Designing a nanobody against the twinfilin ADF-H domain

The surface our nanobody covers on the ADF-H domain of Drosophila melanogaster twinfilin is built from helices and adjoining loops, and it mixes leucines with acidic and basic side chains. All structures and binding outcomes here are computed predictions, and none comes from an experiment.

Target sequence: EQLAKVFGKAKNGKFRVIKVSIENEQLSCGATAETKKDWERDYDKLIGPLLEKDVPCYILYRLDAKIPLGYSWLLISWTPDTASIRQKMVYASTKATLKTEFGSAYITEELHATTLDECTLEGYR

Starting nanobody: QLQLVESGGGLVQAGGSMRLSCAASRNIVFYTMGWHRQAPGKQRELVAKIRSGSPDYADSVKGRFTISRDNTKNTVYLQMNSLKVEDTAVYYCAAVPYGDDDPYWGQGTQVTVSS

This is the structural model for those sequences.
């Protein structure tokens, strides 16, 4: 639907990053941002503003490495320790659905993060 | 978008100490944070910067000034000791994302060191 349209645009190069949240037990697009520079220079600048201190989300971030289907993507599961136990369980159990809806073959890297330091470019590496 | 507000400036006698604070409107984890200063008739100069707990200082303040950050409070500090009259300036907080984009600047706080 709306999320599937966003995913399609992203795979065609429209977006560098997609923030995905769970609302009413459904995946929802929370934000997007377009490519500005290479993936390393875009990373901190585009991801940092999307992360809320106590609120979990998923981040789909396009790396510049090519794969047969297009470009490879990083999935960040942002699950801060301060999130409720129910939110942590919901985001942990919904990750597989997100990967299926986006396309598991596009996701070549995964990061599970509970602190903001883990989400920086330096932390990812 | 990112807003920076400095505080803590004022008048202090030479040899004294002063602590500046910079409050950010969003998390600062993704930025190199810094302090710059501009004395009357001079160009703005870097005083100190810090990213991931690795501070760097201008030679003129090394050993006297200490920059620190508290990411949980989105705040950066500049502890200024052994102040000299030549430290008199407007002090500006700066935030620079990775990739050398233009800094976000605060409005500045005046520090005046009297002899």
């Amino acid at each position: 639907e709306q999320l599937a349209k966003v995913f399609g645009k992203a795979k065609n190069g429209k977006f560098r990053v997609i923030k995905v949240s769970i609302e009413n037990e459904q995946l929802s697009c929370g934000a997007t941002a377009e490519t500005k520079k290479d993936w390393e220079r875009d990373y901190d600048k585009l991801i940092g503003p999307l992360l809320e201190k106590d609120v979990p989300c998923y981040i789909l971030y396009r790396l510049d490495a090519k794969i047969p289907l297009g470009y490879s993507w990083l999935l960040i599961s942002w699950t801060p320790d301060t999130a409720s136990i129910r939110q942590k369980m919901v985001y942990a159990s919904t990750k597989a659905t997100l990967k299926t809806e986006f396309g598991s073959a596009y996701i070549t890297e995964e990061l599970h993060a509970t602190t903001l330091d883990e989400c920086t470019l330096e932390g990812y590496r | 978008q990112l807003q920076l507000v400095e505080s803590g400036g004022g008048l202090v006698q030479a040899g004294g100490s002063m602590r500046l604070s910079c409050a950010a409107s969003r998390n600062i984890v993704f930025y190199t944070m810094g302090w710059h200063r501009q004395a009357p008739g001079k160009q703005r100069e870097l005083v100190a910067k810090i990213r991931s707990g690795s501070p760097d200082y201008a030679d003129s303040v090394k050993g006297r000034f200490t920059i620190s950050r508290d990411n949980t409070k989105n705040t950066v500090y500049l502890q200024m000791n052994s102040l000299k009259v030549e430290d008199t300036a407007v002090y500006y907080c700066a935030a620079v994302p990775y990739g050398d984009d233009d800094p976000y600047w605060g409005q500045g706080t005046q520090v005046t060191v009297s002899s």

Residues are numbered sequentially along each chain, not by an antibody scheme. In the starting binder's CDR1, N27 rests on target L116, V29 on L116 and D117, and F30 among D44, G48, L51, C119 and T120. In CDR2, R51 forms a salt bridge with target D44, and S52 hydrogen-bonds to E122. In CDR3, Y98 lies against target E40, D44 and L121. Each mutant is made from, and compared with, the current lead, initially this design.

1. Basically, V29L with Y98L and D101E pushes predicted binding sharply downward. Binder V29 and Y98 both touch the target in the current lead, while D101 has no steady partner. Reshaping two contact residues may spoil the fit, but the mutant cannot be placed reliably, and no single substitution can be blamed.

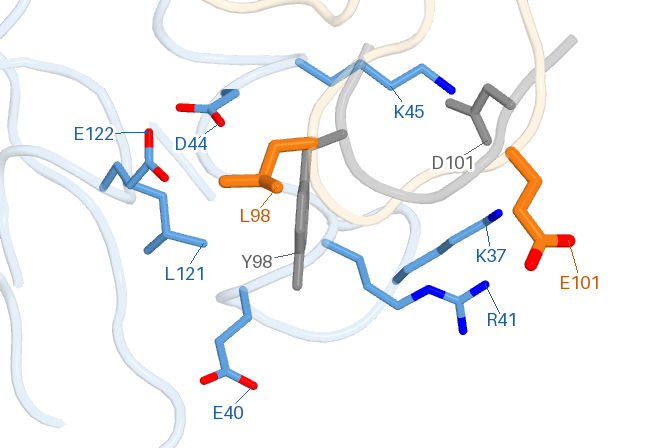
Y98L and D101E near target K37, E40, D44 and L121, with old side chains gray, new ones orange and target residues blue. The close-ups each come from a single predicted structure, whose polar contacts are dashed; the text counts only contacts that most of the models share.

2. For the S52G, S54D and P55A mutant, we'd expect weaker binding than the current lead's. Of these binder residues, only S52 has a steady contact, its hydrogen bond to target E122. Glycine removes the hydroxyl and aspartate adds negative charge near an acidic surface. Either could hurt, though the mutant's position is uncertain.

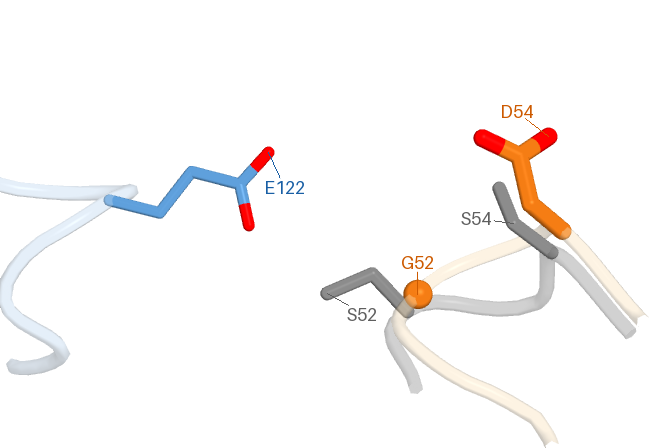
S52G and S54D, shown with target E122.

3. Carrying F30S, the binder is predicted to be severely impaired. Its phenylalanine ring normally sits against target D44, G48, L51, C119 and T120, and with serine no dependable binding position emerges. Since G48 has no side chain, it probably leaves room for a large nonpolar group, which serine cannot supply.

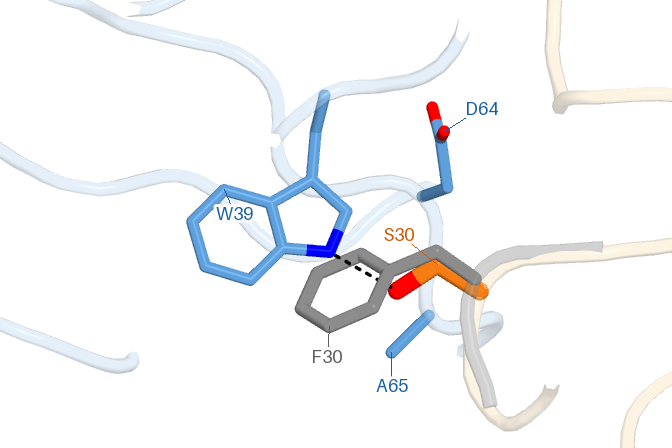
F30S, with the old binder overlaid on the new pose and target W39, D64 and A65 drawn.

4. Next come N27I, V29D and Y98M. Predicted outcome: a loss of affinity. All three alter contact residues, and the resulting complex is too uncertain to interpret. One plausible cost is that aspartate at binder position 29 would bring a negative charge against target L116 and the acidic D117.

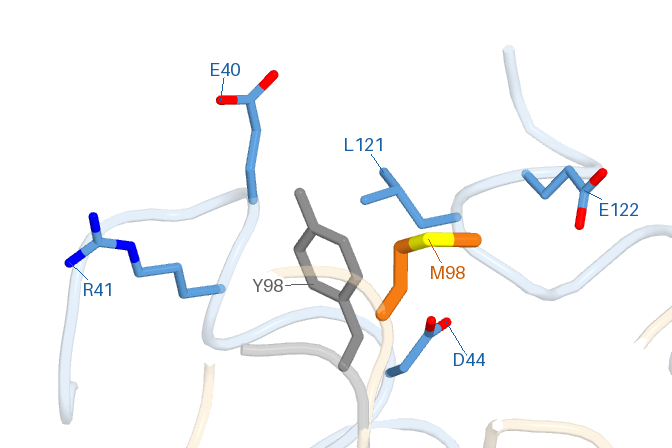
Y98M beside target E40, R41, D44, L121 and E122.

5. The R26L, M33L and Y98R mutant's modelled grip is slightly tighter than before. Where tyrosine lay against target E40, D44 and L121, binder R98 forms a salt bridge with D44, a sensible match for an acidic patch. Binder L26 settles on target P49, which arginine only grazed, while position 33 still lacks a steady contact. Binder N27 also gains a hydrogen bond to the backbone of target L51, and the backbone of binder T72 gains one to K53. The credit cannot be divided, and all three substitutions pass into the current lead.

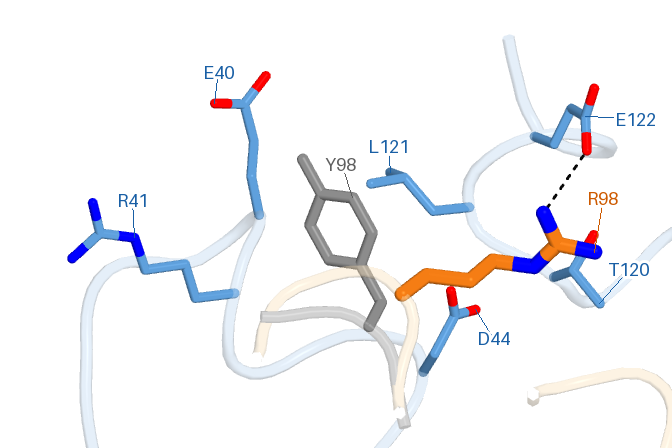
Y98R beside target E40, R41, D44 and L121.

6. Basically, N27W with V96A and P97V moves predicted binding upward. Binder N27 hydrogen-bonds to the backbones of target G48 and L51 and touches L116. Tryptophan keeps the L51 bond and the L116 contact, and its broad ring adds packing against K53. Binder V97 reaches target D44 and K45, where proline had no steady partner, while position 96 stays unengaged. Elsewhere, binder Y104 meets target K45, and T72 loses its bond to K53. This mutant becomes the current lead.

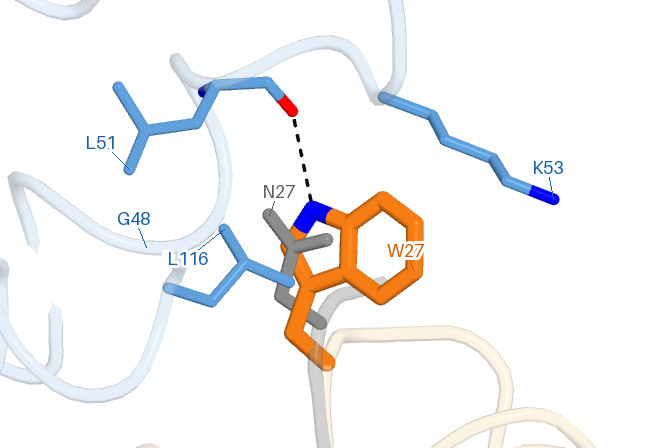
N27W among target G48, L51, K53 and L116.

7. For the W27N, V29L and G99N mutant, we'd expect much weaker binding. It gives up the tryptophan ring, enlarges a valine fitted against target L116, D117 and T120, and replaces a glycine that skims target R41. No trustworthy complex results. Both mutants containing V29L fare very badly, which suggests limited room there, although neither isolates it.

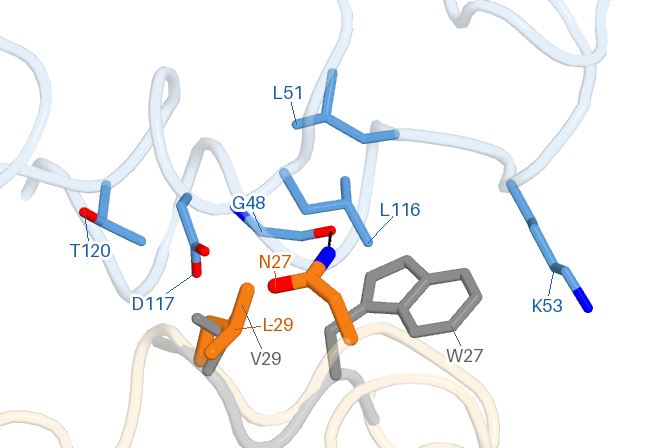
W27N and V29L with target L51, K53, L116, D117 and T120.

8. With W27F, F30N and V97K, the binder is greatly impaired in computed binding. Phenylalanine lacks tryptophan's hydrogen-bond donor, asparagine removes the F30 ring, and lysine would place a positive charge beside target K45. The mutant has no well-defined placement. Judging from F30S, the change at position 30 might be enough to explain this.

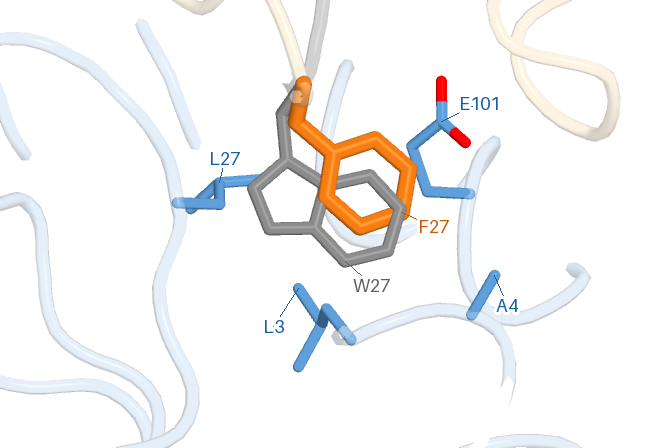
W27F, with the old binder overlaid on the new pose and target L3, A4, L27 and E101 drawn.

9. Now take W27N, R51Y and V97I. Predicted outcome: lower affinity. Binder R51 has no steady contact in the current lead, whereas Y51 hydrogen-bonds to target D44 and the L121 backbone and leans on E122. Binder S52 gains contacts with target D117, T120 and E122, and I97 keeps valine's partners. However, N27 only brushes target L116, binder L26 leaves P49, and V29 leaves D117 and T120. The gains in CDR2 apparently fail to repay the loosening of CDR1.

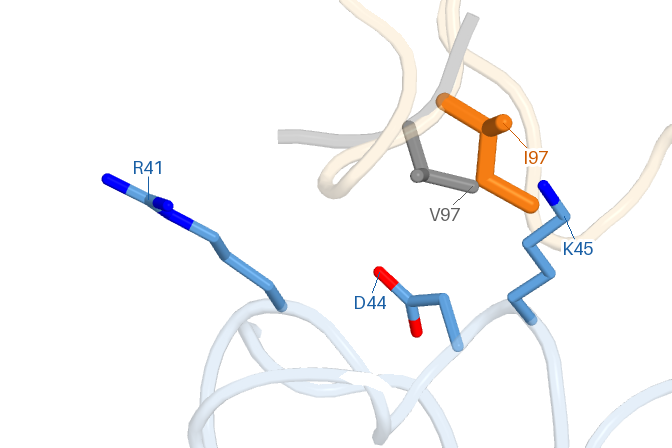
V97I beside target R41, D44 and K45.

10. The P55A mutant's predicted grip is about as tight as before. Neither proline nor alanine makes a steady contact at this CDR2 position, and the loss of binder V29's contact with target D117 seems to matter little. The substitution is not kept. Its neutrality suggests that the trouble in mutant 2 lies with S52G or S54D.

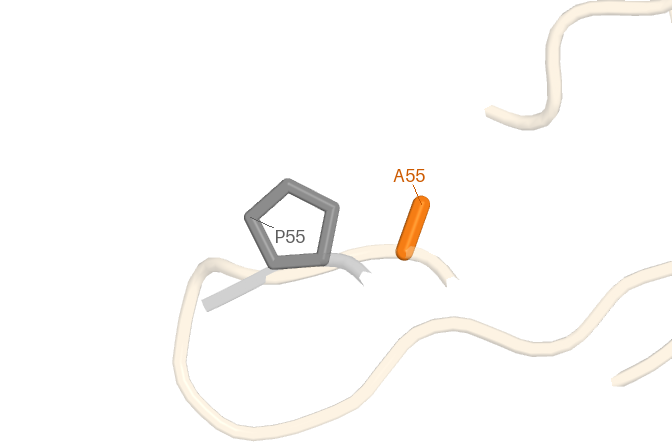
P55A, with no target residue near enough to draw.

11. Basically, W27N alone pushes predicted binding downward. Asparagine hydrogen-bonds to the backbones of target G48 and L51 and still touches L116, but the packing against K53 disappears, as does binder V29's contact with D117. Binder R51 gains a salt bridge with target E122, and the backbones of binder N71 and T72 bond to K53. We can infer that the large ring is worth more here than these added polar contacts.

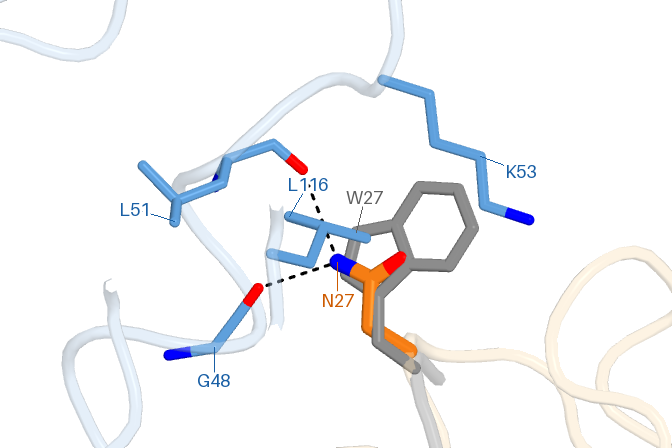
W27N among target G48, L51, K53 and L116.

12. For the W27N, R51K and V97L mutant, we'd expect binding far weaker than the current lead's. Tryptophan's packing on target K53 and L116 is removed, and the side chain facing D44 and K45 changes shape. The drop exceeds that of W27N alone, so R51K, V97L or both probably add harm, but without a reliable structure the contacts cannot say how.

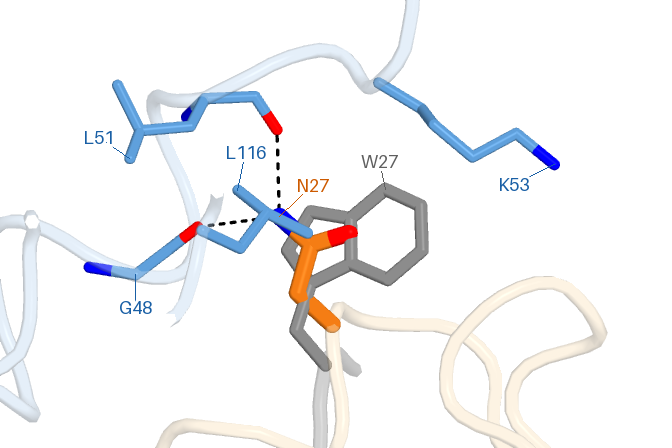
W27N in this mutant, with target G48, L51, K53 and L116.

13. Carrying Y104W, the binder is essentially unchanged in predicted binding. Either aromatic ring rests on target K45. The backbone of binder G99 gains a hydrogen bond to target K37, while binder V29, S52 and V97 lose their contacts with D117, E122 and D44, respectively. These shifts seem to balance, and the current lead keeps its tyrosine.

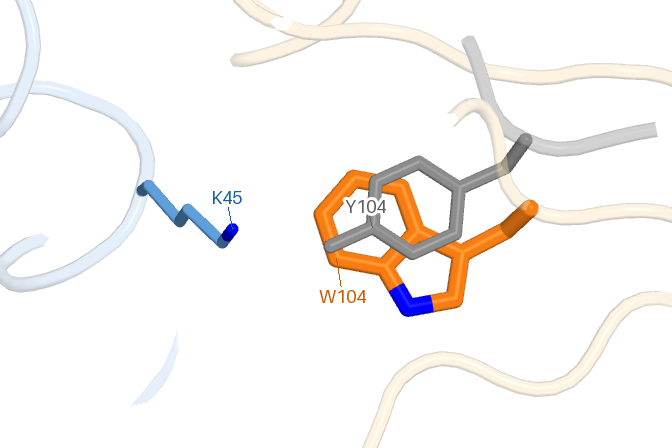
Y104W beside target K45.

14. Consider P103D. Predicted outcome: a gain of affinity. Neither residue contacts the target steadily, so the effect is probably indirect. Binder R98 gains packing against target R41 and L121, and the G99 backbone bonds to K37, while binder D100 loses its salt bridge with K37 and Y104 leaves K45. Replacing a rigid proline may let CDR3 settle differently, though the added charge could also contribute. P103D joins the current lead.

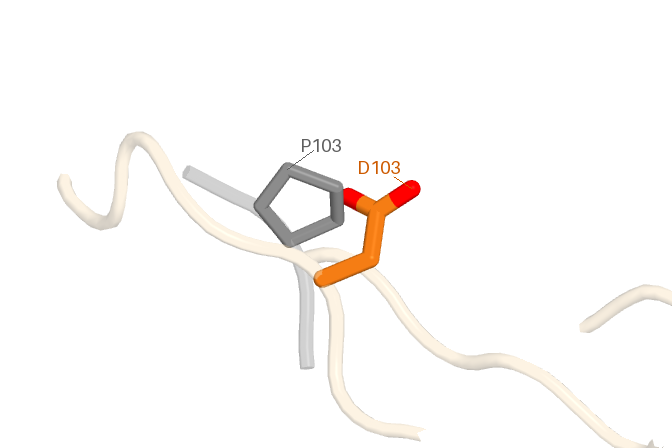
P103D, with no target residue near enough to draw.

15. The L26R, W27N and A96V mutant's modelled grip is far looser than before. Binder N27 touches target L116 and bonds to the G48 backbone, but lacks tryptophan's L51 bond and K53 packing. Position 26 grazes target P49 either way, and position 96 remains unengaged. Binder V29 loses target T120, although F30 gains I47, T72 bonds to K53, and R98 escapes the like charge of R125. Losing tryptophan plausibly explains part of the drop, but the contacts do not explain its size.

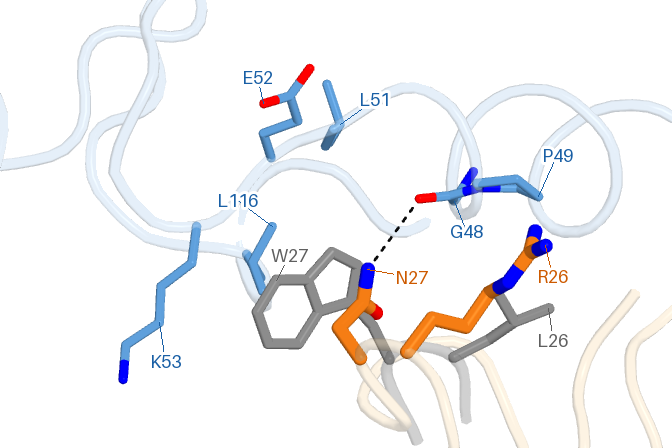
W27N and L26R with target G48, P49, L51, K53 and L116.

16. Basically, F30Y with R98W and D100L drives predicted binding steeply downward. Tyrosine adds a hydroxyl to a closely surrounded ring, tryptophan replaces the arginine lying against target E40, R41 and L121, and leucine cannot keep D100's salt bridge with target K45. Any of these could be costly, and the mutant finds no convincing position on the target.

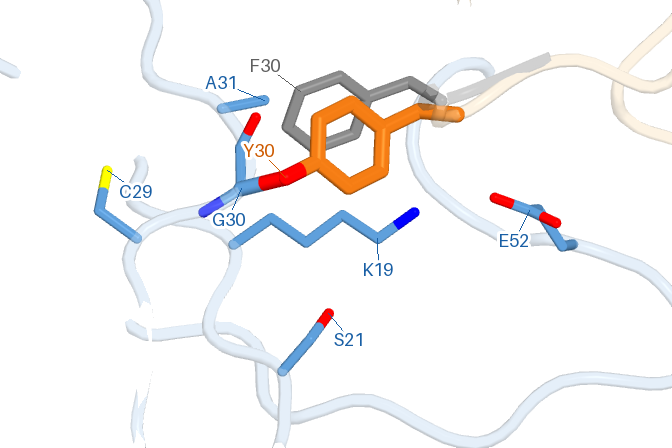
F30Y, with the old binder overlaid on the new pose and target K19, S21, C29 and E52 drawn.

The best design overall is mutant 14, which carries R26L, N27W, M33L, V96A, P97V, Y98R and P103D. It is predicted to bind far better than the starting nanobody, with moderate confidence in the modelled interface.

Final nanobody: QLQLVESGGGLVQAGGSMRLSCAASLWIVFYTLGWHRQAPGKQRELVAKIRSGSPDYADSVKGRFTISRDNTKNTVYLQMNSLKVEDTAVYYCAAAVRGDDDDYWGQGTQVTVSS

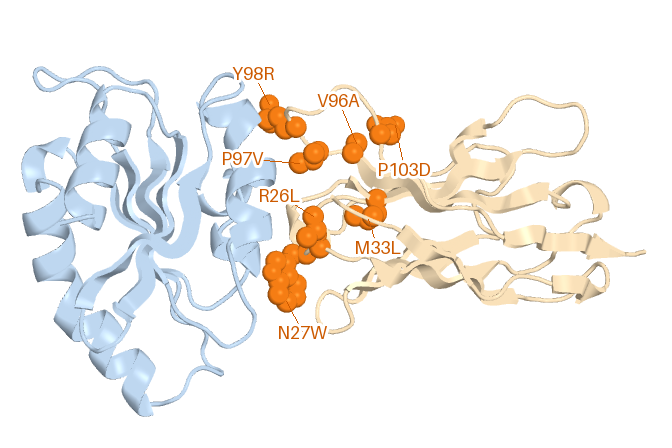
The final complex, with the target pale blue, the binder pale orange and side chains that differ from the start as orange spheres.

The predictions favor a binder that holds this target mainly through CDR1 and CDR3. In CDR1, single substitutions support phenylalanine at position 30, against the patch around target G48, L51 and C119, and tryptophan at 27, spanning K53 and L116 while bonding to the L51 backbone. A compact valine at 29 also appears preferred, although its replacements always come with other changes.

In CDR3, the favored design places a small hydrophobic V97 against target D44 and K45, and a long R98 along E40, R41 and L121, despite nearby R125. Binder D100 and D101 pair with target K45 and K37, and the G99 backbone also bonds to K37. None of these is tested alone, whereas aspartate at 103 is favored over proline by itself, without a direct contact. CDR2 adds polar support, with R51 meeting target D44 and S52 meeting E122.

The predictions argue against small polar residues at binder positions 27 and 30 and, less firmly, against tyrosine at 30, leucine or aspartate at 29, and trading CDR1 packing for extra hydrogen bonds elsewhere.